A shallow protein surface with exposed aromatic and aliphatic side chains poses a particular chemical problem. A binder has to shield those groups from water with little help from a deep pocket, while accommodating the polar backbone and charges around them. The target here is a thioredoxin domain-containing protein from Anaerolineae, and the site centers on loops bearing tryptophan, cysteine, proline and valine, bordered by arginine and glutamate.

The target sequence is: MSSNTDQSPPTSGSRSGLLVGDQAYDFTLSDLDGNPVSLANFRGQPVIVNFWATWCAPCRIEMPELQEAFEKYKGDGLVILALDQDEPVEVARSYFYDEMDLTFTPLQDEGSAIATTYGSFGVLPSTFFIDSDGIVQAIHRGPLTLGQIEGYLADILVETS

The binder is a nanobody, and its starting sequence is: QVQLVESGGGLVQPRGSLRLSCAASGFYIDFMAMSWYRQAPGKEREMVSTIDPDGSSTNYSDSVKGRFTISRDNAKNTVYLHMNSLKPEDTAVYYCNASGDERGPWGQGTQVTVSS

Computed backbone of the complex, before any changes:
Amino acid sequence: MSSNTDQSPPTSGSRSGLLVGDQAYDFTLSDLDGNPVSLANFRGQPVIVNFWATWCAPCRIEMPELQEAFEKYKGDGLVILALDQDEPVEVARSYFYDEMDLTFTPLQDEGSAIATTYGSFGVLPSTFFIDSDGIVQAIHRGPLTLGQIEGYLADILVETS
Amino acid sequence: QVQLVESGGGLVQPRGSLRLSCAASGFYIDFMAMSWYRQAPGKEREMVSTIDPDGSSTNYSDSVKGRFTISRDNAKNTVYLHMNSLKPEDTAVYYCNASGDERGPWGQGTQVTVSS
């Protein structure tokens, strides 16, 4: 008998990857037009980082909820970066813009390199809630509802004085 | 690489039993509804059974209710179909699917043949 193989996904608070309270690891990835986008460019704004793929049905279930949150909170500076897991750009474009009619920001995570550094490789969907200082305030594994998104956003939205 | 691999098919006598397995790699099935479909020669692919991500809810087509049982072992990243009381009408290629829609990953299928 070879070793015991545990295939369970990482849970929130695991020993690997990015944890709540950590400074989110920076990255620079291409959007679907090939333009570079860096996480650090959004310092001063609340950021959602979402890991997804077109074949991931629970990702599809949450996309309208993410879109609704984006429309509701983009005026408060909310940015949603949706990191597509190692798929051809035209597959992601057709799905994201044409089929799902989404307006937040899809990025290409080639080889799932960023998902790996975030401890989220193969764990779809996974969503990180990052405050204006770049600190991870919440991590959610699995599909989100709008109510859950709004609950997490309460911890990252920038207050106006 | 995202992959589903079915196994456990074969030739079996009527009223016999088989257990099919579907092993996933390149992703975790924990948040995926998982399904078995089948396609008999000259017929359209049809749903056989589906199971929600934590295994708390299962569904079966009328043609297999009471005879087939879907289960999952998320720790092994594997879904099973236990088939009992097999009939010649169950002869088909059986496919595993993540999510139960046509977009999700599909396996290559495993042949089940019930002798007549």

Numbering runs sequentially along each chain and follows no antibody scheme. Every structure and binding outcome here is computed, and none is measured.

In the starting model, binder residues V2, F27, M32, R103 and P105 surround the target's W55. The nanobody's CDR1 loop also reaches target G122, V123, R141 and G142, while its CDR3 loop forms salt bridges with target R60 and E99. Each design edits the binder and is compared with the parent sequence, meaning the best one so far.

The first design changes M to F at position 32, in CDR1, and predicted binding is much weaker. The methionine lies against target W55, C56 and P58, whereas the edited binder has no reliable placement. Phenylalanine is also hydrophobic but less pliable, and the surrounding sequence may not accommodate it as it stands.

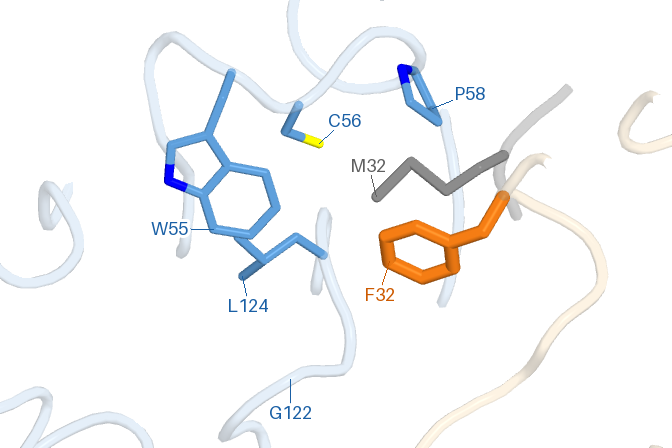
M to F at position 32 beside target W55, C56 and P58, with the old side chain gray, the new one orange and target residues blue. Here and below, any dashes link polar atoms that lie close in one sampled model; the text goes by what most predictions agree on, which may be fewer bonds.

Three CDR1 edits come together next: G to F at position 26, F to Y at 27 and Y to F at 28. They are predicted to be very harmful. In the parent, G26 grazes target F121 and G122, and F27 rests on target W55. Binder Y28 touches target Q7, S8, P9 and V123 and makes a backbone hydrogen bond with target G122. The variant's position is uncertain, and the loss cannot be assigned to any single edit.

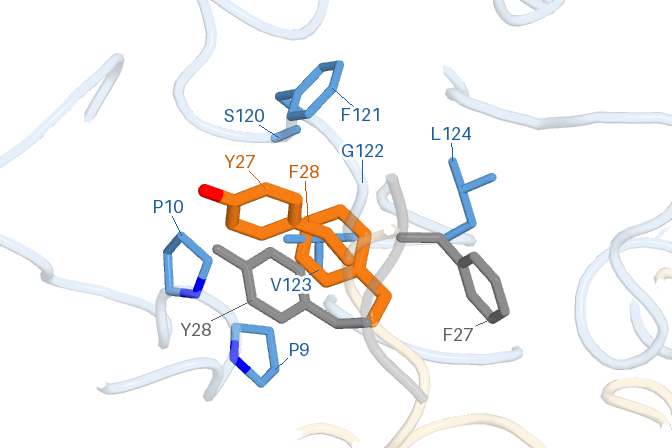
Y to F at position 28 and F to Y at 27, overlaid on the parent's pose near target P9, G122 and V123.

With D to Y at position 30, F to K at 31 and R to Y at 103, predicted affinity is far lower. The parent's D30 touches target P9, and its F31 covers target R141 and G142. In CDR3, R103 runs along target T54, W55 and Y95 and pairs with target E99. No dependable complex emerges. Losing either the ring or the salt bridge could be costly, but this design cannot separate the effects.

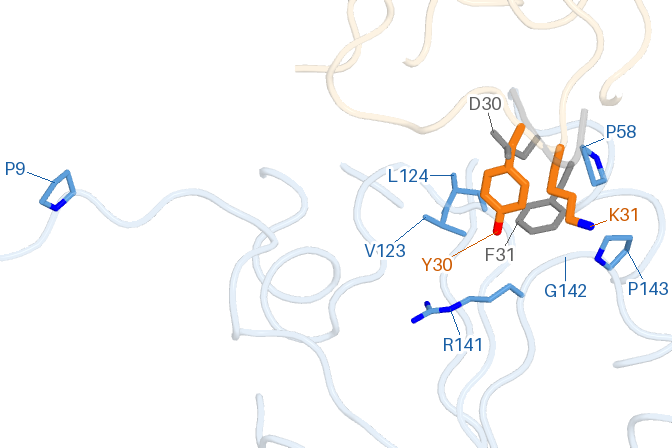
F to K at position 31 and D to Y at 30, with target P9, R141 and G142.

Changing G to A at position 104, in CDR3, makes predicted binding much weaker. The glycine only brushes target W55, and the alanine variant fails to settle on the target. So slight a contact does not explain so large an effect.

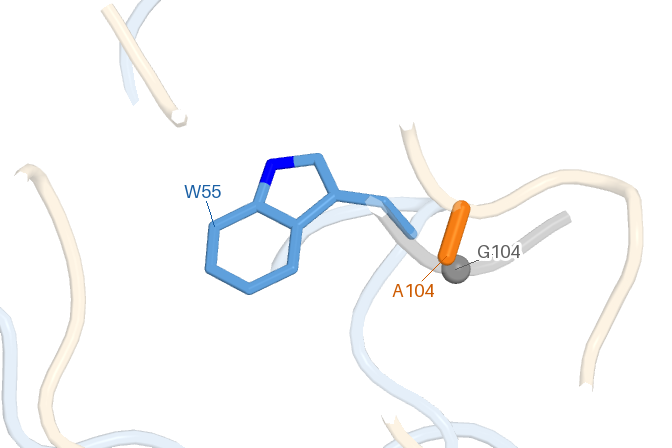
G to A at position 104, overlaid on the parent's pose beside target W55.

An edit of S to R at position 99, also in CDR3, is predicted to be harmful. The serine sits against target A57, which the arginine scarcely reaches. A long, charged side chain is probably a poor match for this small, uncharged neighbor.

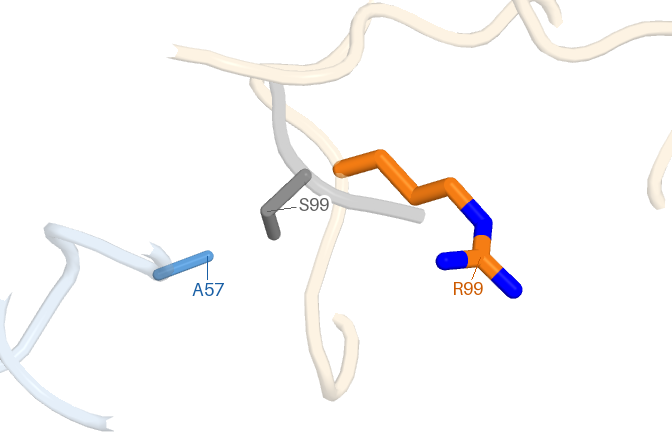
S to R at position 99 beside target A57.

For F to N at position 27, predicted affinity is much lower. The phenylalanine meets target W55 ring against ring, while the asparagine variant has no trustworthy pose. A small polar amide likely cannot replace the hydrophobic cover that the ring provides.

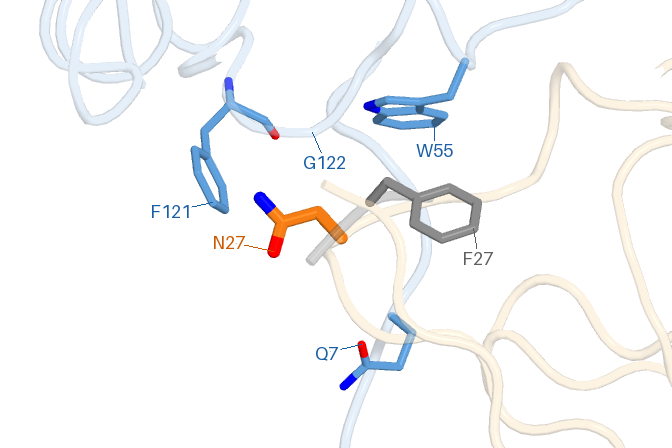
F to N at position 27, overlaid on the parent's pose near target W55, F121 and G122.

The design with G to D at position 104 is predicted to bind far more weakly. The glycine's light touch on target W55 gives way to an unresolved interface. A carboxylate may be hard to keep solvated beside the tryptophan, though the contacts do not establish this.

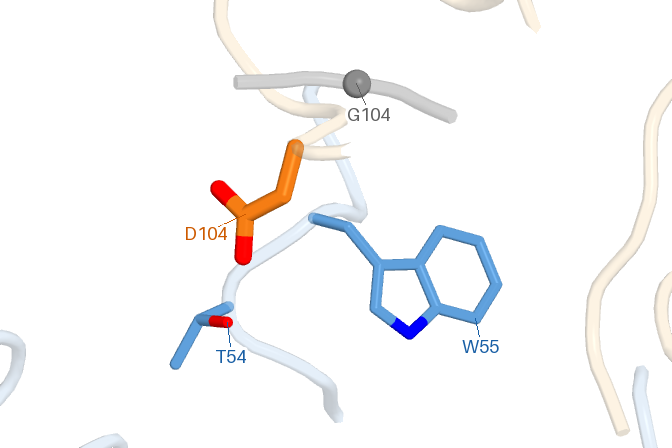
G to D at position 104, overlaid on the parent's pose near target T54 and W55.

Trimming S to A at position 99 is predicted to be very harmful. The serine contacts target A57, and without its hydroxyl the binder finds no convincing placement. Since arginine also does poorly here, smallness alone seems insufficient. The hydroxyl may help shape CDR3, although it shows no hydrogen bond to the target.

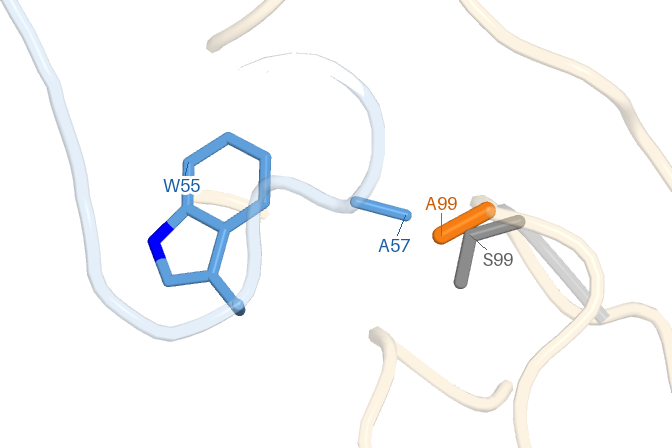
S to A at position 99, overlaid on the parent's pose near target W55 and A57.

When the edit is M to V at position 32, predicted binding is far weaker. The methionine spans target W55, C56 and P58, and the valine variant cannot be positioned with confidence. Valine is hydrophobic but short and branched near the backbone, so it may lack the reach for this patch.

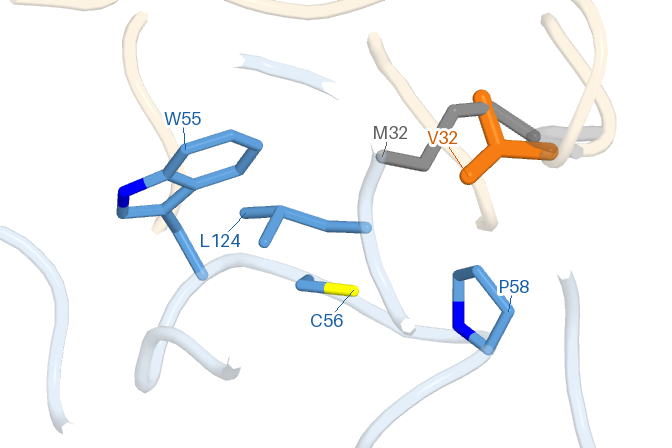
M to V at position 32, overlaid on the parent's pose near target W55, C56 and P58.

The edit D to G at position 30 leaves predicted affinity much lower. The aspartate touches only target P9, yet the glycine variant has no well-defined binding mode. Added flexibility in CDR1 may matter more than that small contact.

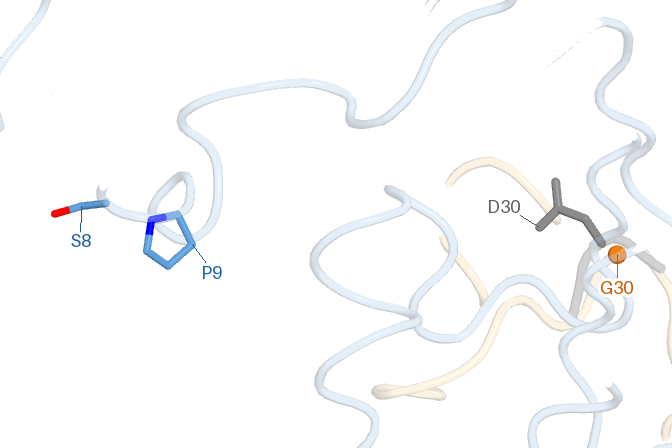
D to G at position 30 near target S8 and P9.

The next design combines Y to I at position 28, E to D at 102 and G to A at 104, and predicted binding is stronger. Binder I28 keeps the backbone hydrogen bond with target G122 and the contact with target V123, but gives up the tyrosine's contacts with target Q7, S8 and P9. Position 102 has no lasting contact with either side chain, and position 104 still only skims target W55. Elsewhere, binder F31 gains target P58, binder D30 leaves target P9, and binder D101 loses its salt bridge with target R60.

Isoleucine is a natural hydrophobic partner for valine, and the binder may now sit better on the central patch, but no single edit can claim the gain. The alanine that is so costly alone is evidently tolerated in this company. All three edits carry forward in the new parent sequence.

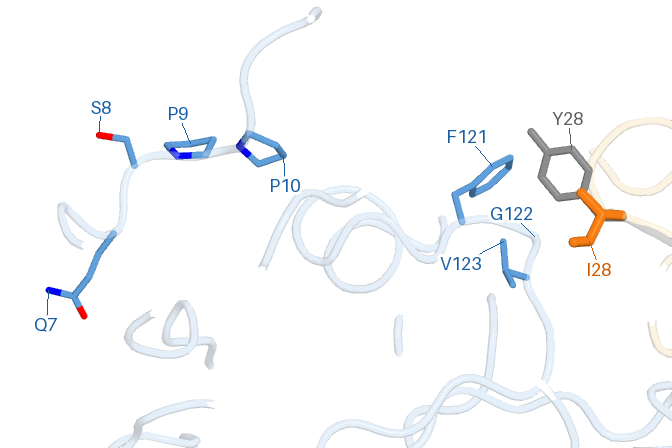
Y to I at position 28, with target Q7, S8, P9, G122 and V123.

Together, G to P at position 26, F to S at 31 and R to E at 103 are predicted to be highly harmful. The parent's G26 is just within reach of target F121 and G122, its F31 lies across target P58, R141, G142 and P143, and its R103 pairs with target E99. The variant yields no credible pose. Proline restricts the backbone, serine removes a broad nonpolar face, and glutamate would repel target E99, so any of them could contribute.

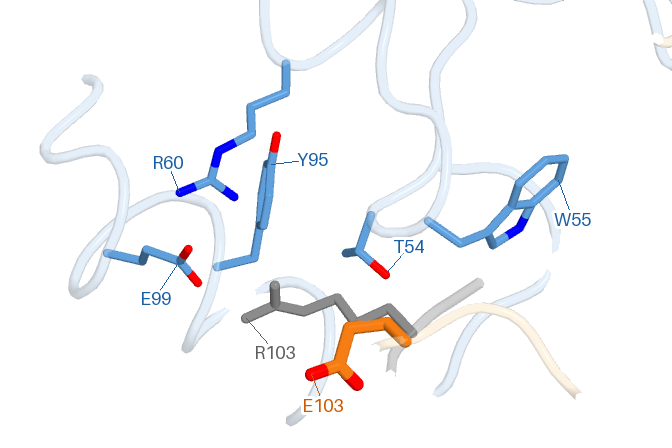
R to E at position 103, overlaid on the parent's pose near target W55, R60 and E99.

With A to W at position 104, predicted binding is much weaker. The new tryptophan presses against target W55, which the alanine hardly touches. More contact need not mean a better fit, and the bulky ring may disturb the other binder residues gathered there.

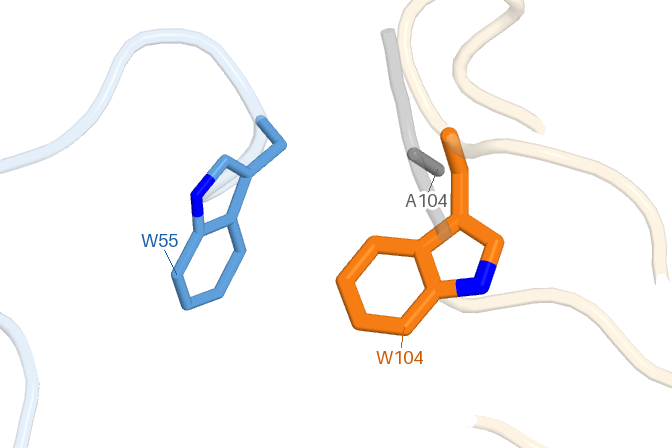
A to W at position 104 beside target W55.

Predicted affinity is lower after F to Y at position 31. Both rings contact target R141 and G142, but the tyrosine picks up target V123 while losing target P58 and P143. Its hydroxyl probably pushes the ring away from the prolines, whose nonpolar faces suit phenylalanine.

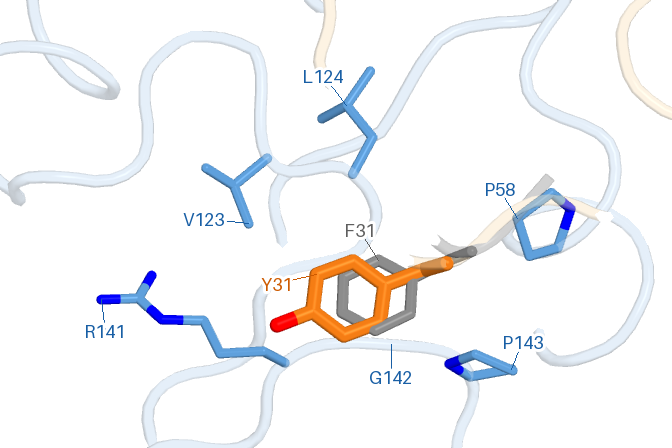
F to Y at position 31 among target P58, V123, R141, G142 and P143.

In CDR3, P to R at position 105 is predicted to be harmful. The arginine lies against target W55, where this parent's proline makes only a glancing contact. The contacts do not account for the loss, which may reflect proline's role in stiffening the loop.

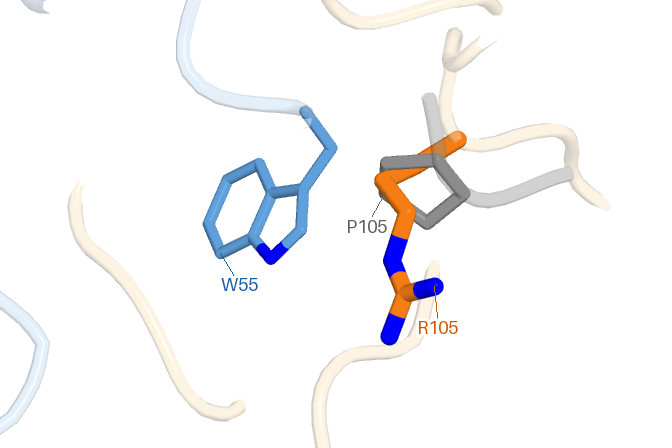
P to R at position 105 beside target W55.

Made on the current parent, M to F at position 32 is predicted to be helpful. The phenylalanine touches the same target residues as the methionine: W55, C56 and P58. Its flat ring may cover them more fully. The same edit is very costly in the starting sequence, so its value appears to depend on the intervening edits at positions 28, 102 and 104. Binder F32 joins the parent sequence.

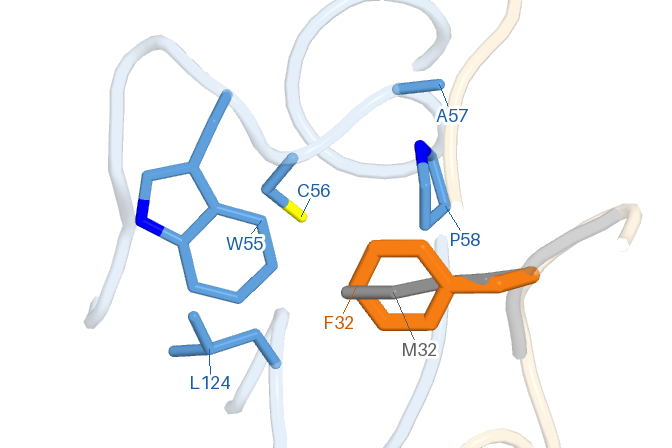
M to F at position 32 with target W55, C56, A57 and P58.

After R to W at position 103, predicted affinity is far lower. The arginine lies along target T54, W55 and Y95 and forms a salt bridge with target E99, despite the like charge of target R60 nearby. The tryptophan variant has no reliable pose. An indole offers surface but no charge, which suggests that this position needs arginine's combination of reach and positive charge.

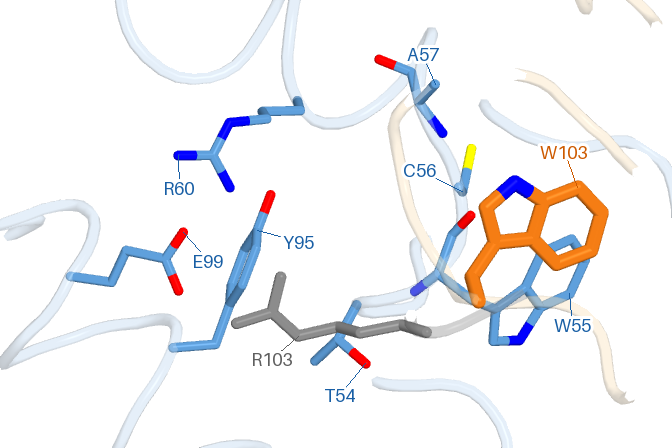
R to W at position 103, overlaid on the parent's pose near target W55, R60, Y95 and E99.

The best design overall carries Y to I at position 28, M to F at 32, E to D at 102 and G to A at 104. Its predicted binding is much stronger than that of the starting sequence, and its interface is modelled with confidence.

Its sequence is: QVQLVESGGGLVQPRGSLRLSCAASGFIIDFFAMSWYRQAPGKEREMVSTIDPDGSSTNYSDSVKGRFTISRDNAKNTVYLHMNSLKPEDTAVYYCNASGDDRAPWGQGTQVTVSS

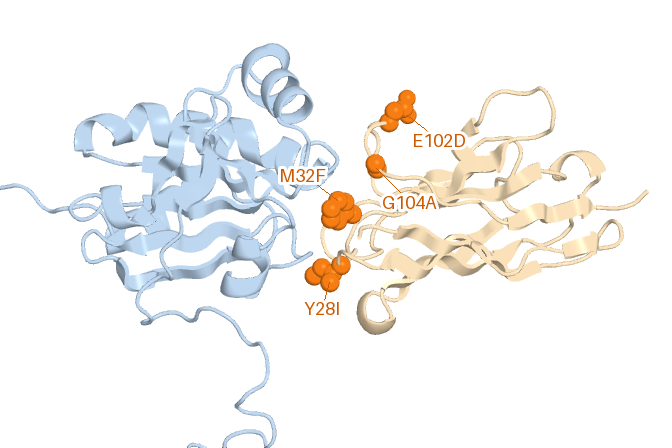
The final complex, with the target pale blue, the binder pale orange and side chains that differ from the start as orange spheres.

For this target, the predictions favor a hydrophobic collar around its W55, formed by binder V2, F27 and F32 and the long side chain of R103. They favor phenylalanine at binder position 31, across target P58, R141, G142 and P143, and a positive charge at binder position 103 for target E99. At binder position 28, isoleucine serves to meet target V123 while the backbone bonds to target G122. The preference for phenylalanine at binder position 32 appears only alongside I28, D102 and A104.

The predictions disfavor small or polar replacements for the binder's hydrophobic anchors, a hydroxyl on its ring at 31, and bulk or negative charge at its position 104. They also favor keeping binder D30, S99 and P105, although these contribute little direct contact. Above all, they favor judging each side chain in the sequence that surrounds it.